Single-residue replacements in a minibinder against a histidine kinase domain protein

The target was a signal transduction histidine kinase dimerisation/phosphoacceptor domain-containing protein from Acidobacteriota.

Target sequence: MDEKNYVRAKSGEGMTEEESLRRIIADYERRLTEAADLVAHVRHEINNPLTGLMGQAQLMLREELSDSARRRVVTIEHLAGRIRDTVAELRDIQPPIPQATGSDTAPANSRQAGEERQTDTPLPQS

Starting minibinder sequence: SRILRLLEVFLRDLERALREADDPEERRRLRQNIEFAEDEIDYIRRYGDVDEDQVFRRFERVMRWFFEAVPDDVSDDLRREYRRFRR

Predicted structure:
């Protein structure tokens, strides 16, 4: 029976249930925002070469081409368009995440006693 | 941002060209390029941190296609902004 803990460490629950839920919700909102940003960056990185590829194909089709070369460039143009359409579906399934307000920015100043604790769920602070 | 203004002019001229185009393949290419411009405009407005020269090099090819594909009076505003950006 340890008599340590009569200080704050024995203040019972440490957080109210409502406060704990707010922290969980804020953490999920942050994670969803980070995921939406990642998806946006990946779409942008794919769109970069696609825009150039599309433009090059479009310019080639204004040149004099053999029938075989023209068919190949038209195919390239269509395939690039299909890739773009597929990438655009990511916008449809990643709605914007509302910006959280009043976040307590749970202080991540809690000492990490190892490094394996995921700090994605910050410990409630006193 | 200078690149954002260039793309916004491109989008307006593209949309105008689409309203006037009758050929199904030309309309498809215009719609594709509208979507590329909209996506980049939205990205720049949201994040703001783009390499303007890299963006210009990507869109330069589709803009040159556009200059050849539509009448000059449809692309006049874009031609002016394109030249200003290249200087």
């Amino acid at each position: 029976m340890d008599e340590k803990n009569y200080v704050r460490a024995k203040s019972g629950e440490g957080m109210t249930e409502e406060e704990s839920l707010r922290r969980i919700i804020a953490d999920y909102e942050r994670r969803l925002t980070e995921a939406a940003d990642l998806v946006a960056h990946v779409r942008h990185e794919i769109n970069n070469p696609l825009t150039g590829l599309m433009g090059q194909a479009q310019l080639m089709l204004r040149e004099e081409l053999s029938d075989s070369a023209r068919r190949r460039v038209v195919t390239i143009e269509h395939l690039a368009g299909r890739i773009r359409d597929t990438v655009a579906e990511l916008r449809d399934i990643q709605p914007p995440i509302p910006q959280a307000t009043g976040s307590d920015t749970a202080p991540a100043n809690s000492r990490q006693a190892g490094e394996e604790r995921q700090t994605d769920t910050p410990l409630p602070q006193s | 941002s200078r690149i954002l203004r260039l793309l916004e002019v491109f989008l307006r001229d593209l949309e105008r060209a689409l309203r006037e185009a009758d050929d199904p393949e030309e309309r498809r290419r215009l719609r594709q390029n509208i979507e590329f411009a909209e996506d980049e405009i939205d990205y720049i407005r949201r994040y703001g941190d783009v390499d303007e020269d890299q963006v210009f090099r990507r869109f330069e090819r589709v803009m040159r296609w556009f200059f050849e594909a539509v009448p000059d009076d449809v692309s006049d505003d874009l031609r002016r902004e394109y030249r200003r950006f290249r200087r």

All structures and effects described here came from computation, and none was measured in an experiment.

The first mutant carried R58G in the third helix of the binder, where the arginine had lain against target N48 and formed a hydrogen bond with it. The calculation strongly disfavored it relative to the starting design, which served as the baseline. No reliable binding arrangement emerged. In this sequence context, the arginine may have supplied an anchor or a degree of helix stability that flexible glycine could not.

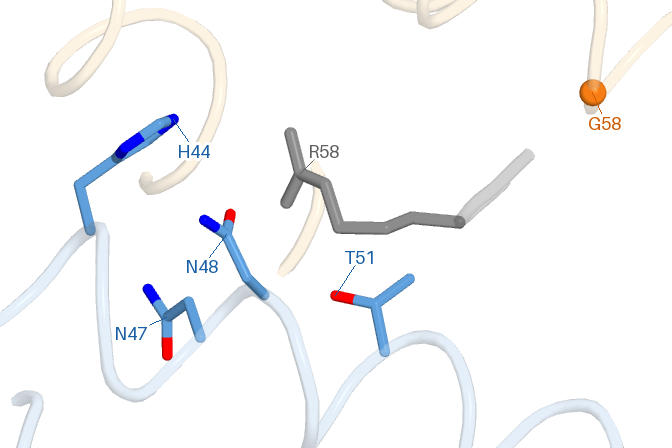
Binder R58G overlaid on the baseline pose near target H44, N47, N48 and T51, with the old residue in gray, the new one in orange and target residues in blue. Each close-up shows one of several predicted models, with close polar atoms joined by dashes; the description keeps to bonds found in a majority of the models.

The replacement E40V, in the binder's second helix, exchanged a glutamate that had been hydrogen-bonded to target H44. By the model, this mutant was far less likely to bind, and its position on the target was uncertain. The valine side chain cannot accept a hydrogen bond, which probably left the histidine without its polar partner.

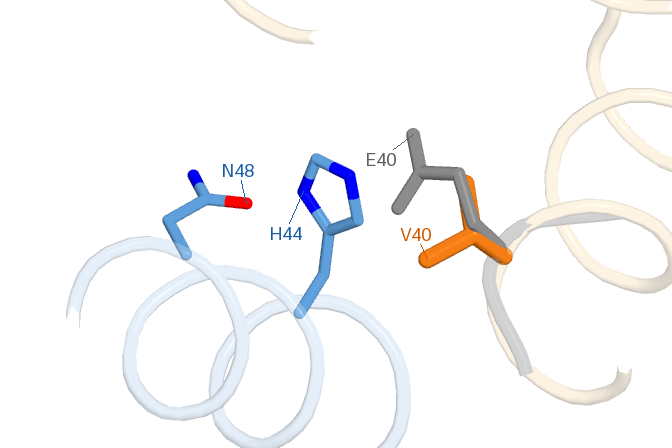
Binder E40V overlaid on the baseline pose, with target H44 and N48.

One turn further along, Y43Q altered a tyrosine that had rested against target H41 and H44 while hydrogen-bonding to H41. It was heavily disfavored by the calculation, which gave no dependable complex. Glutamine can form hydrogen bonds, but it lacks the broad, flat ring that presumably suited the two histidines.

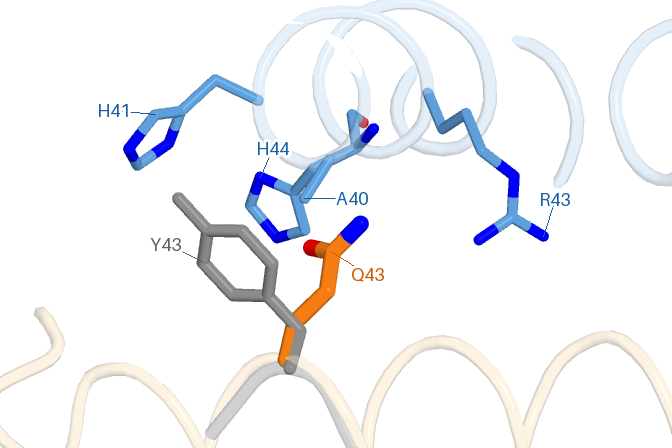
Binder Y43Q superimposed on the baseline pose beside target A40, H41, R43 and H44.

Binder Y47 had formed a hydrogen bond with target D37 and made close contact with D37, A40 and H41. The mutant Y47H was less likely to bind, according to the model, and could not be placed with confidence. Although histidine is also aromatic and polar, it may have been too short to reach the aspartate as the tyrosine hydroxyl had.

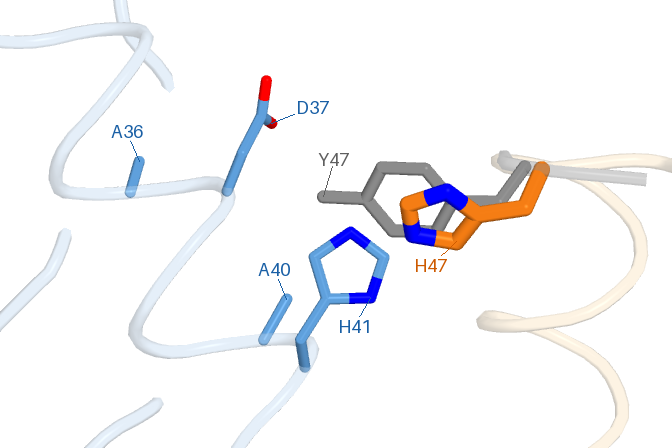
Binder Y47H overlaid on the baseline pose near target A36, D37, A40 and H41.

With Y43L, an aliphatic side chain took the place of the ring that had lain against target H41 and H44. The calculation disfavored this mutant by a wide margin and left its contacts unresolved. Hydrophobic character alone was apparently insufficient, as leucine offers neither an aromatic face nor a hydrogen-bonding group.

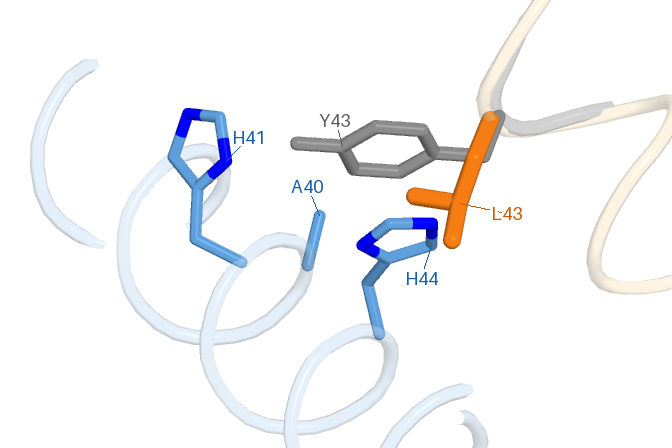
Binder Y43L on the baseline pose, with target A40, H41 and H44.

The replacement Y43F kept that ring and removed only the hydroxyl of the tyrosine that had been hydrogen-bonded to target H41. The model rated the mutant much less likely to bind and found no trustworthy pose. Together with the glutamine and leucine results, this suggested that the site required both the ring and its polar tip.

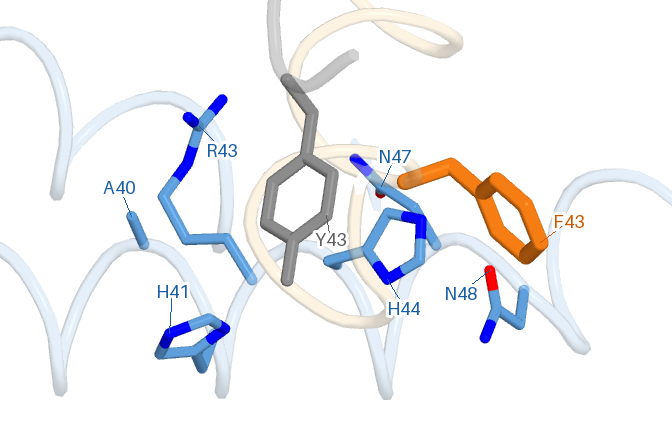
Binder Y43F superimposed on the baseline pose, with target residues including A40, H41, R43 and H44.

In the third helix, E68W replaced a glutamate that had leaned against target R62 and shared a backbone hydrogen bond with it. The calculation was essentially indifferent, and the baseline was retained. The tryptophan still lay against R62, without the hydrogen bond, but the binder shifted and its W65 lost contact with target L59. Packing by the larger ring may have roughly offset those losses.

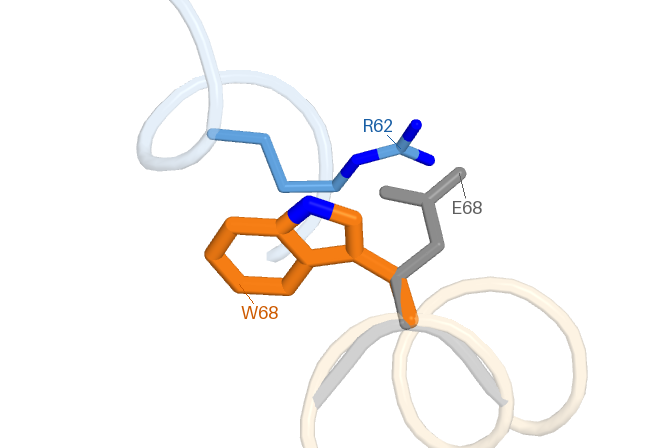
Binder E68W beside target R62, with the baseline binder overlaid on the mutant's pose.

The mutant R29E reversed the charge of a second-helix arginine that had contacted target Q58 and E77 and formed a salt bridge with the latter. It was strongly disfavored by the calculation, with no reliable docking. A likely cause was the conversion of an attractive ion pair into two neighboring negative charges.

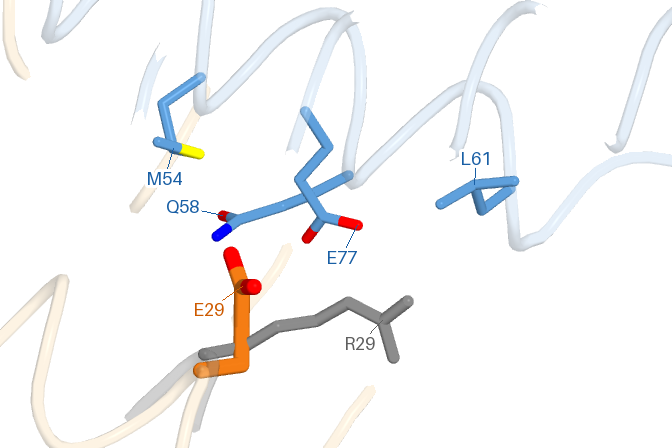
Binder R29E overlaid on the baseline pose near target M54, Q58, L61 and E77.

Binder F36 had sat among target L50, T51, M54 and R84, and F36K put a lysine in its place. Binding became far less likely, by the model, and the arrangement of the chains was uncertain. The largely nonpolar patch was probably a poor environment for a charged amine, particularly next to the positive R84.

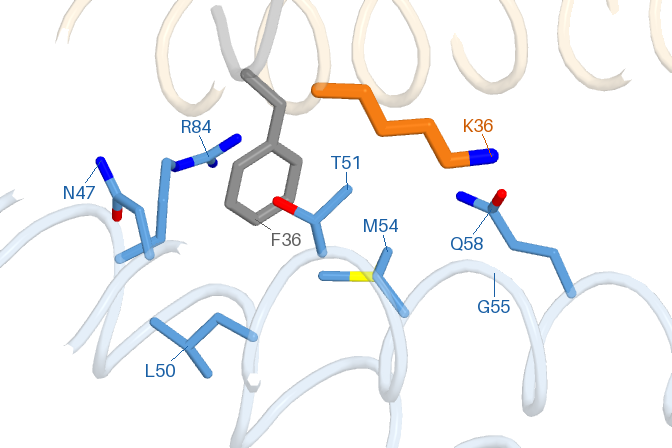
Binder F36K on the baseline pose, with target residues including L50, T51, M54 and R84.

The replacement A69Y enlarged a third-helix alanine that had only grazed target R62. The model found the mutant about as likely to bind as the baseline, and it was not carried forward. The tyrosine likewise made only marginal contact with R62, suggesting a position at the rim of the interface. Elsewhere, binder F36 gained contact with target N47, while binder Y43 and Y47 lost their interactions with target H41. The contacts did not explain why those losses were tolerated.

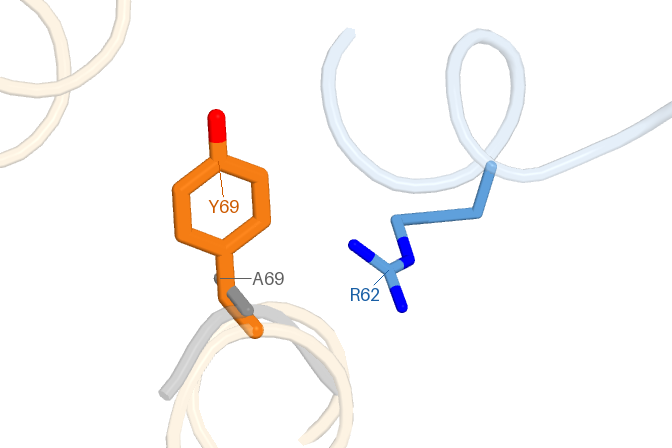
Binder A69Y and target R62, with the baseline binder superimposed on the mutant's pose.

D39G removed a second-helix carboxylate that had formed salt bridges with target R43 and R91 and a hydrogen bond with target N47. The calculation heavily disfavored it and produced no convincing complex. The two arginines presumably lost their countercharge, and glycine may also have loosened the helix.

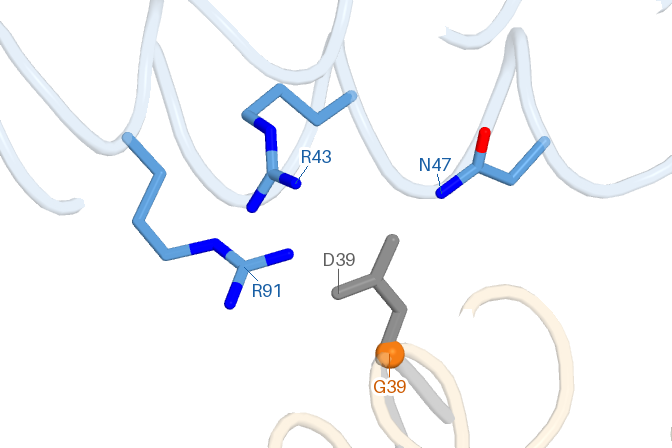
Binder D39G overlaid on the baseline pose beside target R43, N47 and R91.

The mutant R29K preserved the positive charge of the arginine that had paired with target E77 and touched target Q58. It was less likely to bind, by the model, although the penalty was smaller than for R29E. Its pose remained uncertain. Charge thus seemed to be only part of the requirement, with the reach and flat guanidinium group of arginine perhaps supplying the rest.

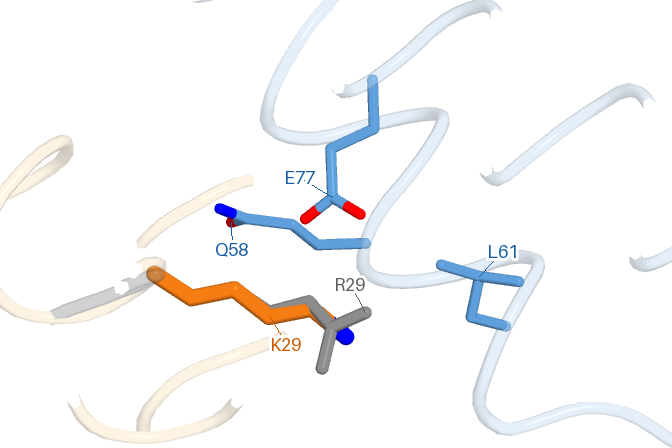
Binder R29K on the baseline pose, with target Q58, L61 and E77.

In F36H, an imidazole replaced the phenyl ring that had nestled against target L50, T51, M54 and R84. This mutant was strongly disfavored by the calculation and could not be positioned reliably. As with lysine, the result pointed to a need for nonpolar bulk, which a smaller and more polar ring would not meet.

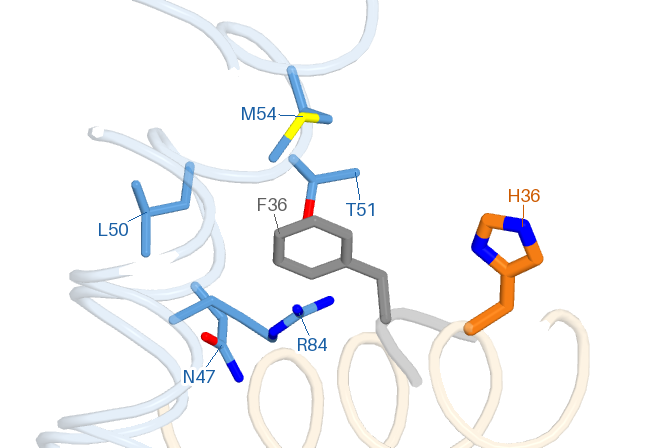
Binder F36H superimposed on the baseline pose among target N47, L50, T51, M54 and R84.

On the binder's third helix, W65 had covered target Q58 and L59. The replacement W65E made binding much less likely in the model, and no new contacts could be assigned. Glutamate probably offered too little surface to stand in for the indole, while bringing a charge close to the target leucine.

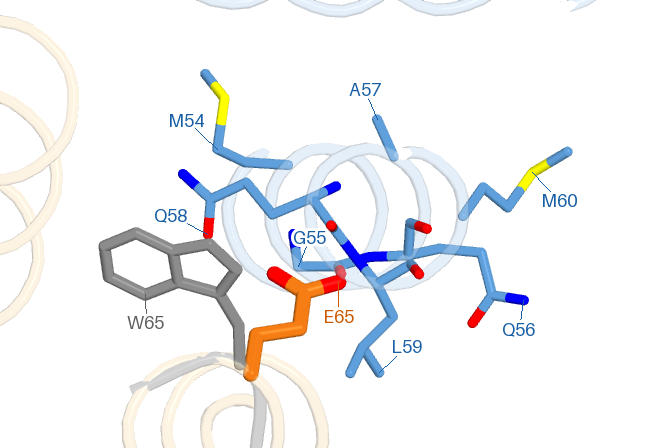
Binder W65E overlaid on the baseline pose alongside target residues M54 to M60.

One turn earlier, R61P exchanged an arginine that had stretched across target G55, Q56 and L59 and hydrogen-bonded to Q56. The calculation favored this mutant, and it became the baseline. Proline stayed against G55 and Q56, giving up the hydrogen bond and the L59 contact. Although proline often disrupts helices, its compact, rigid ring may have suited the flat surface at target G55, where no side chain projects.

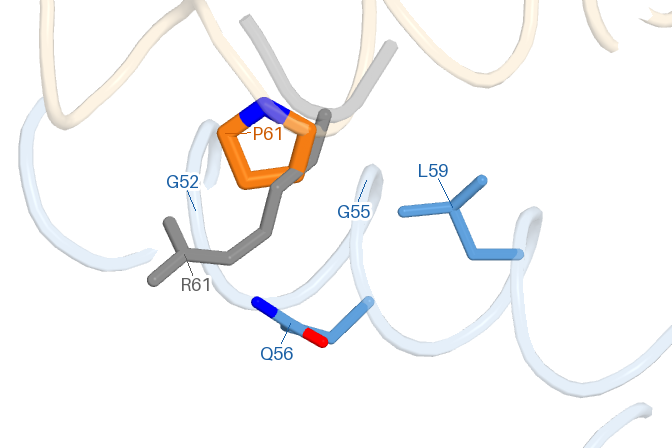
Binder R61P with target G52, G55, Q56 and L59.

In the R61P baseline, binder Y47 was hydrogen-bonded to target D37 and rested against D37 and A40. Adding Y47N gave a mutant that was less likely to bind, by the model. The asparagine made no persistent contact with the target, probably because its short amide could not span the gap that tyrosine had bridged.

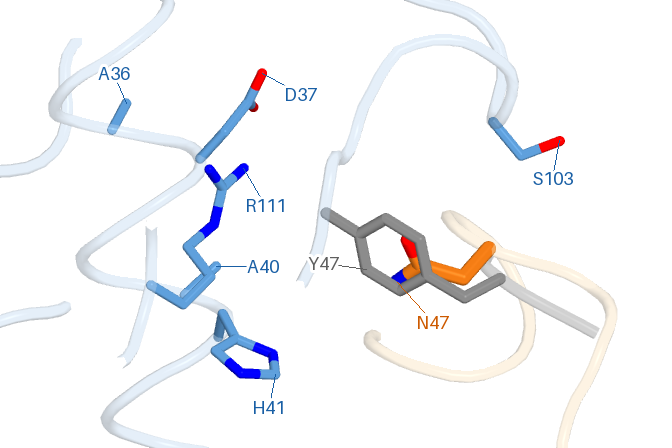
Binder Y47N with target residues including A36, D37, A40 and H41.

Y47S, also added to R61P, placed a hydroxyl on a much shorter side chain where tyrosine had met target D37 and A40. It was disfavored by the calculation. Serine did not engage the target consistently. As with histidine and asparagine, a polar group seemed to be of little use without the length of tyrosine to deliver it.

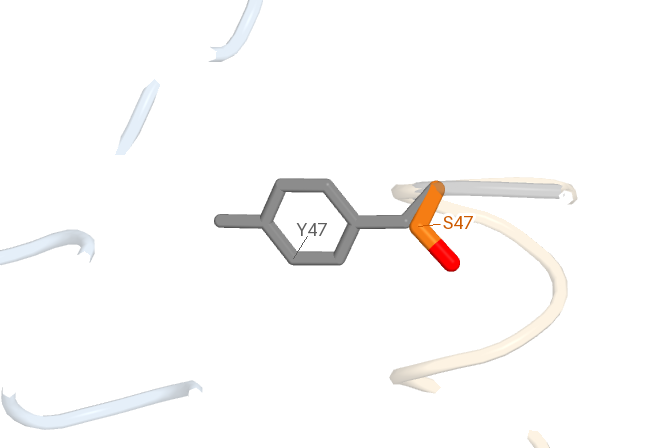
Binder Y47S, with the baseline binder overlaid on the mutant's pose and no target residue near enough to be drawn.

R58G was then made in the R61P baseline, where the arginine lay against target N48 without a hydrogen bond. By the model, this mutant was more likely to bind, and it became the baseline. The binder shifted, and its G58 formed a hydrogen bond with target G52, main chain to main chain. Binder P61 also came against G52, and binder Q54 gained a backbone hydrogen bond with target N48, whereas binder D39 lost its hydrogen bond to target N47. Removing the side chain probably let the helices approach more closely. Since the same replacement had been strongly disfavored alongside binder R61, its benefit appeared to depend on the proline.

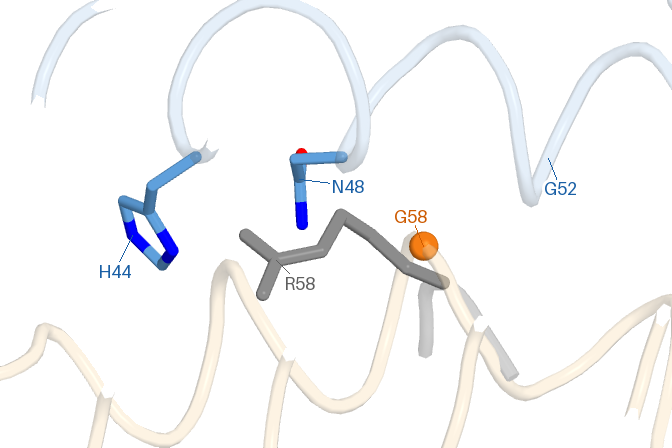
Binder R58G in the R61P background, with target H44, N48 and G52.

The best design overall was R58G/R61P, which the calculation strongly favored over the starting design and whose interface was predicted with confidence.

Final sequence: SRILRLLEVFLRDLERALREADDPEERRRLRQNIEFAEDEIDYIRRYGDVDEDQVFRGFEPVMRWFFEAVPDDVSDDLRREYRRFRR

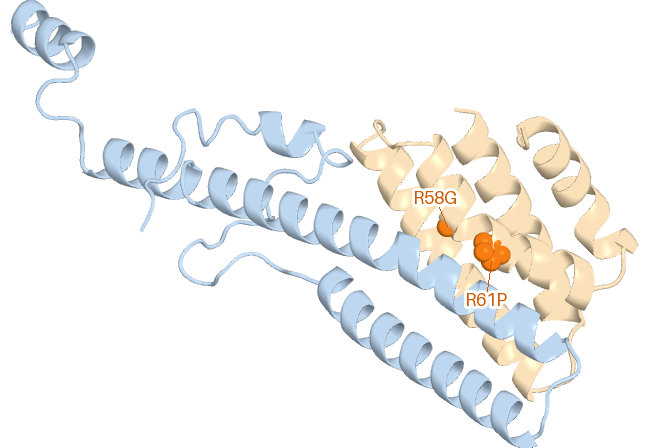
The whole final complex, with the target in pale blue, the binder in pale orange and the R58G/R61P replacements as orange spheres.

Taken together, the predictions favored a binder whose second helix matched the target's helical surface in both charge and shape. This meant arginine at position 29 for target E77, a large nonpolar ring at 36 for the patch around target L50 and M54, and carboxylates at 39, facing target R43, R84 and R91, and at 40, facing target H44. Tyrosine was preferred at 43, against target H41 and H44, and at 47, reaching target D37. Binder R28, N33 and E35 added polar contacts but were not varied.

On the third helix, the predictions favored tryptophan at 65 over target Q58 and L59, and compact residues opposite target G52 and G55: proline at 61 and, only in its company, glycine at 58. Larger rings at binder positions 68 and 69 brought no predicted gain. The changes to avoid, by the model, were shortening either tyrosine or removing the hydroxyl at 43, placing polar or charged residues at 36 or an acid at 65, deleting the carboxylates at 39 and 40, and exchanging arginine at 29, even for lysine.